Reshaping a nanobody against a Brassica TFIIS/CRSP70 N-terminal domain

The site posed a problem in mixed chemistry: its helices set leucines and aromatic rings, which favor burial, beside lysines and serines, which need water or polar partners. The target was a Brassica protein containing a transcription elongation factor TFIIS/CRSP70 N-terminal sub-type domain, and the binder was a 124-residue nanobody. Every structure here, and every gain, loss or tie, was computed rather than measured.

Target: MKSWGFYHSSNPKPPERINKRRKNKMKDLIDAAIKSTRSPSGVDRCVDLLIRLKSLSLSVKDILYFSKSIFKLETLRRHRNPKIREVSQSLFTSLLKTLYSQ

Starting nanobody: QVQLQESGGGLVQAGGSLRLSCAASEHTGSTVNVGWFRQAPGKEREFVAAIILFFGVPYYADSVKGRFTISRDNAKRTQYLQMSSLKPEDTAVYYCAADTPSGLSDSLDDADYWGQGTQVTVSS

Predicted structure:
Amino acid sequence: MKSWGFYHSSNPKPPERINKRRKNKMKDLIDAAIKSTRSPSGVDRCVDLLIRLKSLSLSVKDILYFSKSIFKLETLRRHRNPKIREVSQSLFTSLLKTLYSQ
Amino acid sequence: QVQLQESGGGLVQAGGSLRLSCAASEHTGSTVNVGWFRQAPGKEREFVAAIILFFGVPYYADSVKGRFTISRDNAKRTQYLQMSSLKPEDTAVYYCAADTPSGLSDSLDDADYWGQGTQVTVSS
């Protein structure tokens, strides 16, 4: 019988590539970007957070690890605000380039 | 409530091929990631292959790259692992895994849903 905790604790992850601090920062950044889209006053903050996320130059393993959080950002590619759309599309183009370079 | 069921395992000689299947027991709506892991006797579970379904891009462990192919038939909600040029070191229990947008997991290696496993044994 398998359990959540058993597989998580025994999973052979490369700890030096995704440490606890990087993991927390990434999730917080994505959540903040999503939250900032909930008001018109949050546009500039959302754009800044997406630019920061792109600057992290995520690896394929990062994309796999954060894939569900990244999935939440996908709707921003069709956001009504053109600055958010443009940065979001740029981010996802960068992610695709990383995935296809493998 | 989703359950995954693997099939297609068995005994095969080195150099042979097998195709594993993994089907969802009921409607899942959408799936973010699908993948395969394996665990050999006395070893920890290791990653084999995944598709990041949102991007449609497969990713493989170095040990299987060029020999294994992961695929998915979205209409059937079934993922496959085509294994070719099998080696004795590929002997393991193979598990399928899947994530959904509503699940609690952040990554596929502790995914929301797991199959019960199917044994693959490669004889020399």

Numbering is sequential along each chain, without an antibody scheme. At the start, the binder's CDR2 loop lay against target L64, F71, F92, L99 and Y100, while CDR3 gathered around target K68. Every change was made in the binder, on the current lead, initially the starting design.

Step 1. Swapping in Y59Q, G103Q and D112L was predicted to leave the nanobody a weaker binder. In CDR2, Y59 had rested against target V60 and L64. In CDR3, the G103 backbone had hydrogen-bonded to target K68, and D112 had formed a salt bridge with it. No reliable pose emerged, so the loss could not be traced to one change.

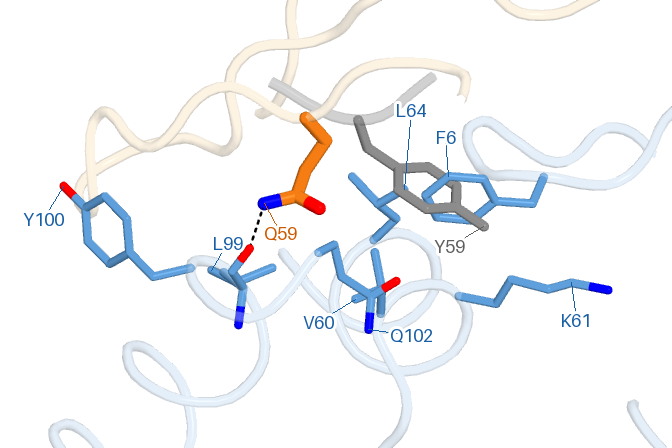
Y59Q near target V60 and L64, with the old side chain gray, the new one orange and target residues blue. Dashes in these pictures mark polar contacts in a single prediction; the text counts only contacts that most of the models share.

Step 2. With N33G, Y59S and T100I, predicted binding weakened. N33 in CDR1 had hydrogen-bonded to target S67, and the T100 backbone in CDR3 to target K68. Glycine has no side chain to offer, and serine covers much less hydrophobic surface than tyrosine, but the complex was too uncertain to show what mattered.

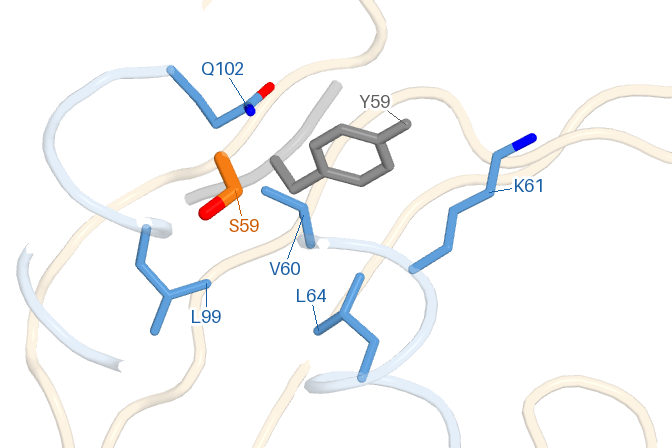
Y59S near target V60, K61 and L64.

Step 3. Y59W, D99W and S105D left a weaker binder in the prediction. In CDR3, D99 had lain against target K68 and the S105 backbone had hydrogen-bonded to it. Trading an acid for a bulky ring beside that lysine may have been costly, though the binder could not be placed with confidence.

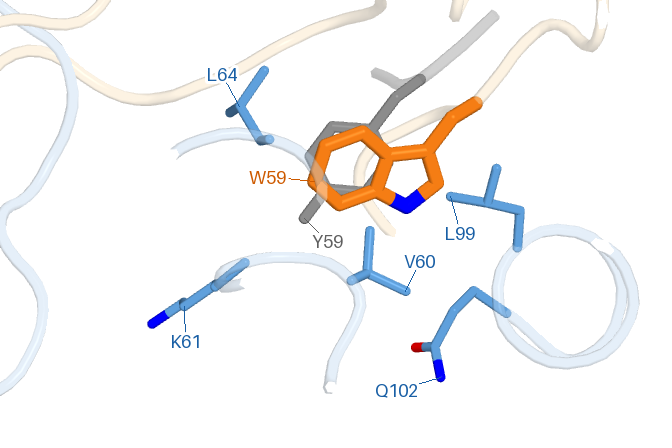
Y59W near target V60, K61 and L64.

Step 4. Introducing A111S and D112Y in CDR3 gave no real shift in predicted binding. S111 grazed target K68, where alanine had made no lasting contact. Y112 gave up the salt bridge to that lysine and only brushed target L64 in a shifted pose, which suggested that this bridge was dispensable. The current lead stayed.

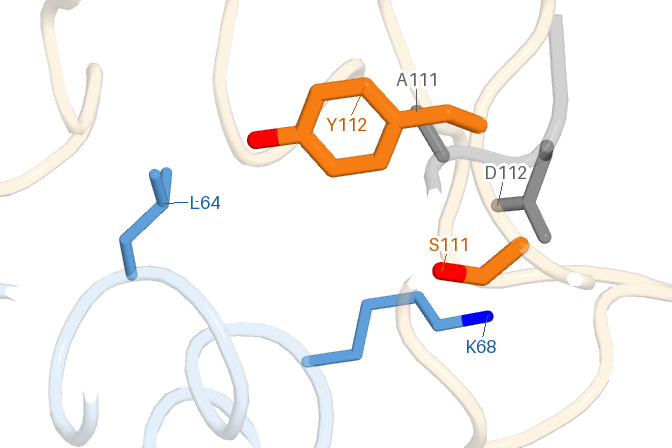
D112Y and A111S near target L64 and K68, with the old binder laid onto the new pose.

Step 5. Y59W and T100E: modelled binding held steady versus the current lead, which was retained. Tryptophan kept the contacts with target V60 and L64 and also reached K61 and Q102. E100 preserved the hydrogen bond to target K68, as a backbone bond can. Position 59 thus had room for a larger ring, so Y59W alone probably did not explain step 3.

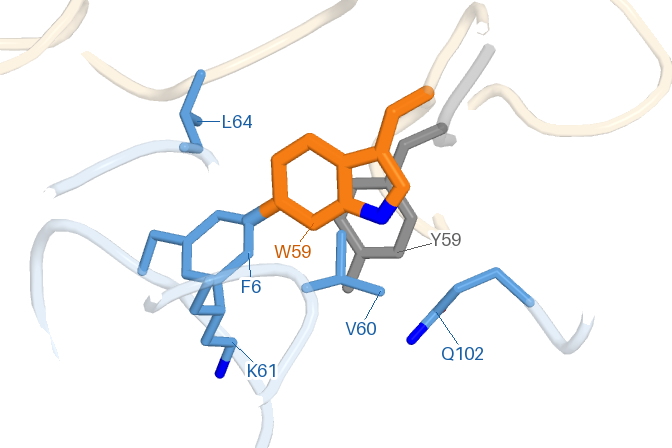
Y59W with target V60, K61, L64 and Q102.

Step 6. Swapping in S105Q and D106L in CDR3 was predicted to leave an equally good binder. Q105 leaned on target Y65 in place of the backbone bond to K68, and position 106 remained in only glancing contact. The shifted pose brought binder V32 against target S67 and binder I52 against target L99, perhaps offsetting the lost bond. Neither change was kept.

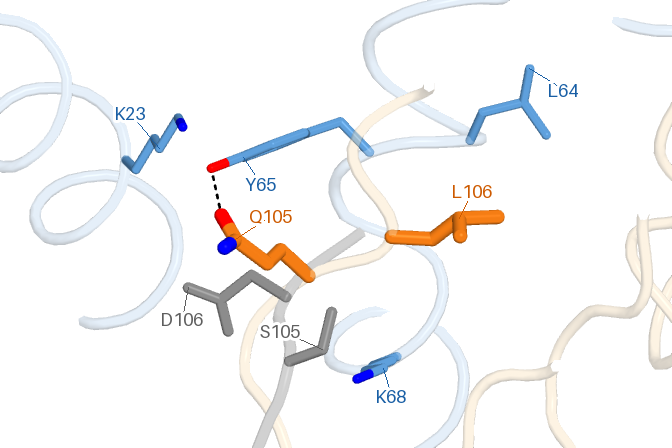
S105Q and D106L near target L64, Y65 and K68, with the old binder laid onto the new pose.

Step 7. With I52R and D110G, computed binding weakened. I52 in CDR2 had sat against target L64, whereas D110 in CDR3 had no stable contact. A charged arginine on that hydrophobic surface was the likelier culprit, but there was no trustworthy pose to confirm it.

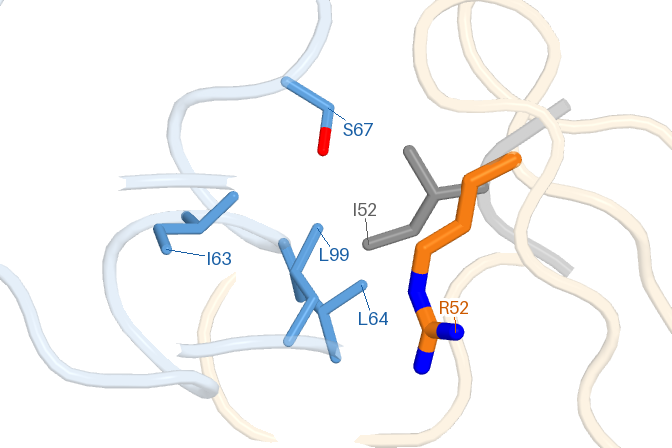
I52R near target I63, L64, S67 and L99.

Step 8. V57F and S107G left a stronger binder in the prediction, and this design became the current lead. In CDR2, F57 kept valine's contacts with target L99 and Y100 and extended to V60. In CDR3, G107 replaced serine's contact with target Y65 by a hydrogen bond between backbones. Binder I52 and F55 also reached target I63, while the T100 and G103 backbones let go of target K68. Broader hydrophobic cover and a closer backbone approach could both have helped.

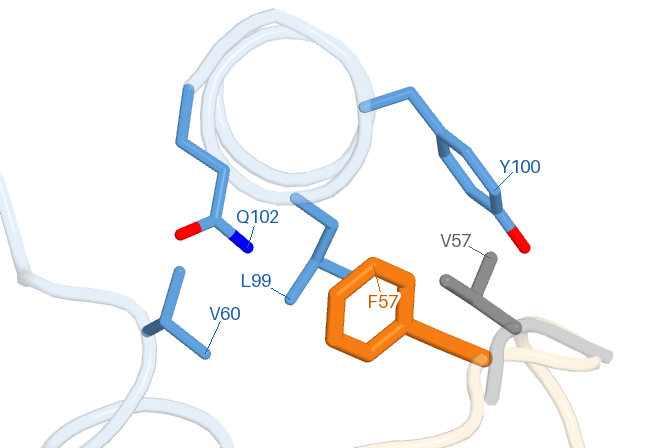
V57F with target V60, L99 and Y100.

Step 9. Introducing F57Y and P101E brought a decline in predicted binding. Y57 held target Y100 but lost V60 and L99. In CDR3, P101 had rested on target F71, whereas glutamate, a poor match for an aromatic face, found no steady partner. The pose moved, and a salt bridge that the current lead made between binder D99 and target K68 broke.

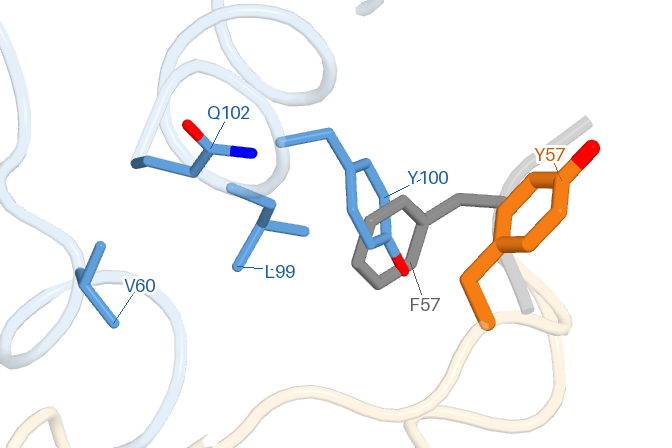
F57Y near target V60, L99 and Y100.

Step 10. F55E and Y59S: modelled binding deteriorated versus the current lead. F55 in CDR2 had nestled among target I63, F92, L95, L96 and L99. Glutamate kept only L96 of these and formed a salt bridge with target R77, while S59 left target V60 and L64 for L99. The new ion pair apparently did not repay the lost hydrophobic contact.

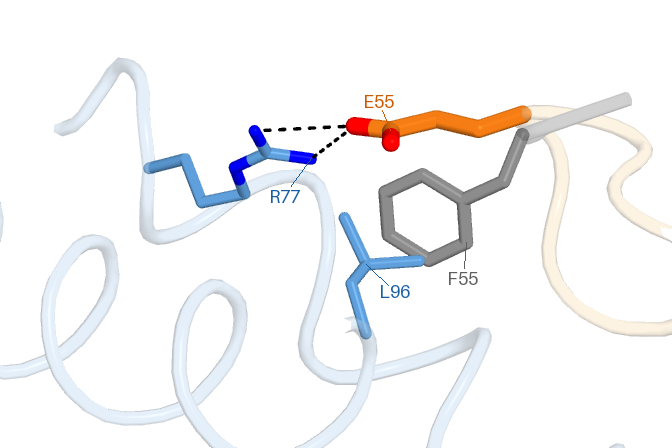
F55E with target R77 and L96, with the old binder laid onto the new pose.

Step 11. Swapping in V32L, F55Y and F57V was predicted to leave an equally good binder, so the current lead stood. L32 in CDR1 met target S67, K68 and F71, as valine had. Y55 kept target L96 and L99 but lost I63, F92 and L95, and V57 lost target V60. New contacts from binder N33 and A50 to target L64 may have compensated.

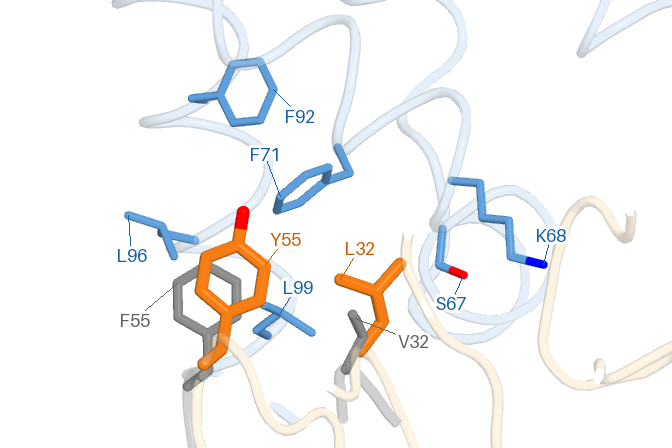
F55Y and V32L near target S67, K68, F71, L96 and L99, with the old binder laid onto the new pose.

Step 12. With F57Y and L108F, predicted binding improved greatly, giving a new current lead. Y57 exchanged target V60 for L64 and kept L99 and Y100. In the shifted pose, binder P101 gained contact and a backbone hydrogen bond with target K72, although the D99 salt bridge was lost. Position 108 in CDR3 had no steady target contact before or after, so any effect of it was presumably indirect. The same F57Y had appeared in step 9, which pointed to P101E as the liability there, L108F as a help here, or both.

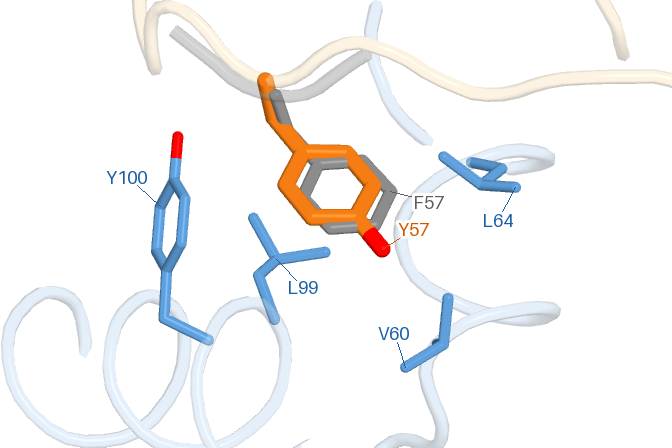
F57Y with target L64, L99 and Y100.

Step 13. D99S and G107R left a far weaker binder in the prediction. S99 only skimmed target K68, and R107 lost the backbone pairing with target Y65. The P101 backbone also released target K72. Arginine may have been too bulky for the approach that glycine allowed, though removing the acid beside the lysine could also have contributed.

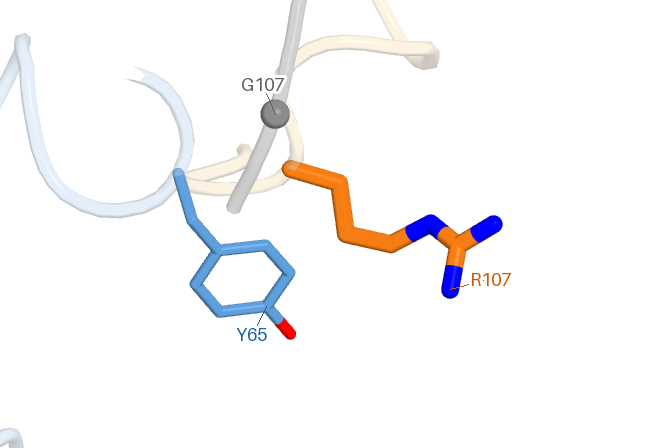
G107R beside target Y65.

Step 14. Introducing F55Y, D99N and G103V produced a large decline in predicted binding, with no dependable pose. F55 had sat among target I70, F92, L95, L96 and L99, with D99 against target K68 and G103 at its fringe. Y55 had been tolerated in step 11, albeit in another background, which cast some suspicion on the lost charge at 99 or the branched side chain at 103.

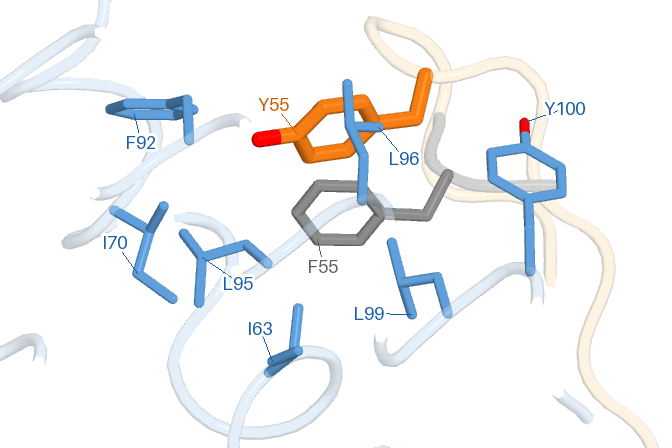
F55Y near target I70, F92, L95, L96 and L99.

Step 15. F54D, Y57F and D109E: modelled binding deteriorated versus the current lead. F54 in CDR2 had lain against target F71 and F92, and aspartate held neither. F57 lost target L64, while position 109 in CDR3 stayed out of steady contact. Replacing a ring with a charge in that aromatic cluster seemed the most direct cause, though it was not tested alone.

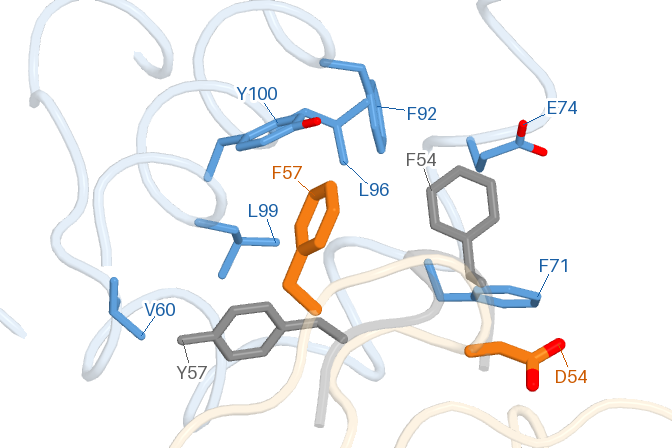
Y57F and F54D near target F71, F92, L99 and Y100.

Step 16. Swapping in Y59F and P101G was predicted to leave a much weaker binder. F59 touched target L64 just as tyrosine had. G101, however, lost proline's contact with target F71 and its backbone bond to K72. Proline probably supplied both a nonpolar surface and a stiff loop, a reading that also fitted step 9.

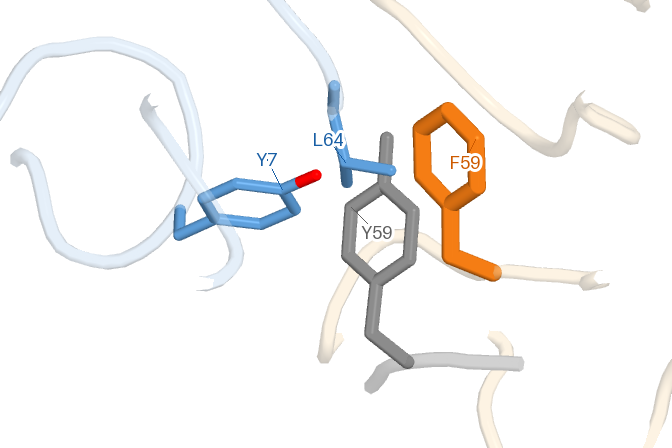
Y59F with target Y7 and L64.

Step 17. With G103E and D110Y, computed binding weakened sharply. E103 formed a salt bridge with target K72, but the P101 backbone lost its bond to that lysine, and Y110 merely grazed target K68. The contacts did not account for so large a drop, although a side chain at 103 may have strained the loop.

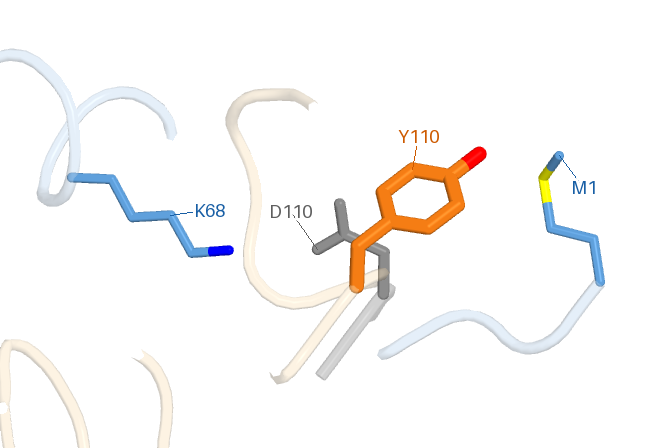
D110Y near target M1 and K68.

Step 18. F55L, S105D and D106E left a stronger binder in the prediction, and all were kept. L55 retained target F92, L96 and L99 while giving up I70 and L95. Where serine had hardly reached target K68, D105 formed a salt bridge with target K27, hydrogen-bonded to S69 and Y65, and lay against F66. E106 stayed on target Y65, and binder D99 regained its bridge to target K68. The network around D105 was the most plausible source of the gain, yet S105D had also been part of the weaker design in step 3, so its value may have depended on its neighbors.

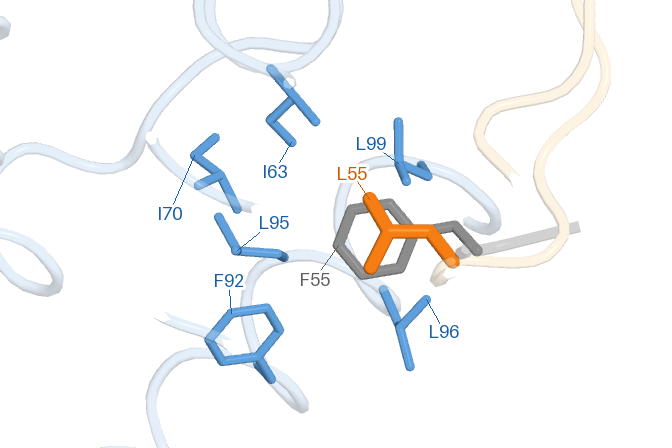
F55L with target F92, L96 and L99.

The design from step 18 was the best overall, with a confidently modelled interface and predicted binding far better than at the start. It carried F55L, V57Y, S105D, D106E, S107G and L108F.

Final nanobody: QVQLQESGGGLVQAGGSLRLSCAASEHTGSTVNVGWFRQAPGKEREFVAAIILFLGYPYYADSVKGRFTISRDNAKRTQYLQMSSLKPEDTAVYYCAADTPSGLDEGFDDADYWGQGTQVTVSS

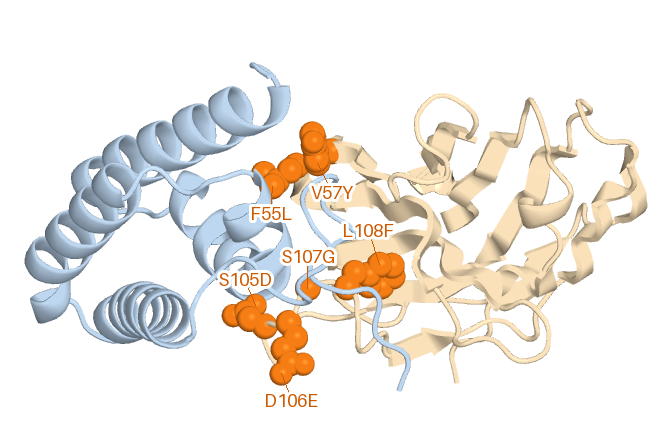
The final complex, with the target pale blue, the binder pale orange and side chains that differ from the start as orange spheres.

Since changes always came in groups, preferences at single positions remained inferences. In CDR2, the predictions favored hydrophobic cover: I52 on target L64, an aromatic at 54 against target F71 and F92, leucine or phenylalanine at 55 against target F92, L96 and L99, tyrosine at 57 against target L64, L99 and Y100, and a ring at 59 on target L64. In CDR1, V32 lay against target F71 and N33 bonded to target S67.

In CDR3, they favored well-placed acids and a particular backbone shape: D99 for target K68, D105 for target K27 and S69, proline at 101 against target F71 and K72, and glycine at 107 for backbone pairing with target Y65, with F108 possibly helping indirectly. They disfavored designs that put a charge at 52, 54 or 55, removed the acid at 99, or replaced P101, G103 or G107. A new salt bridge was no guarantee of better predicted binding when it came at the expense of hydrophobic contact or a backbone bond.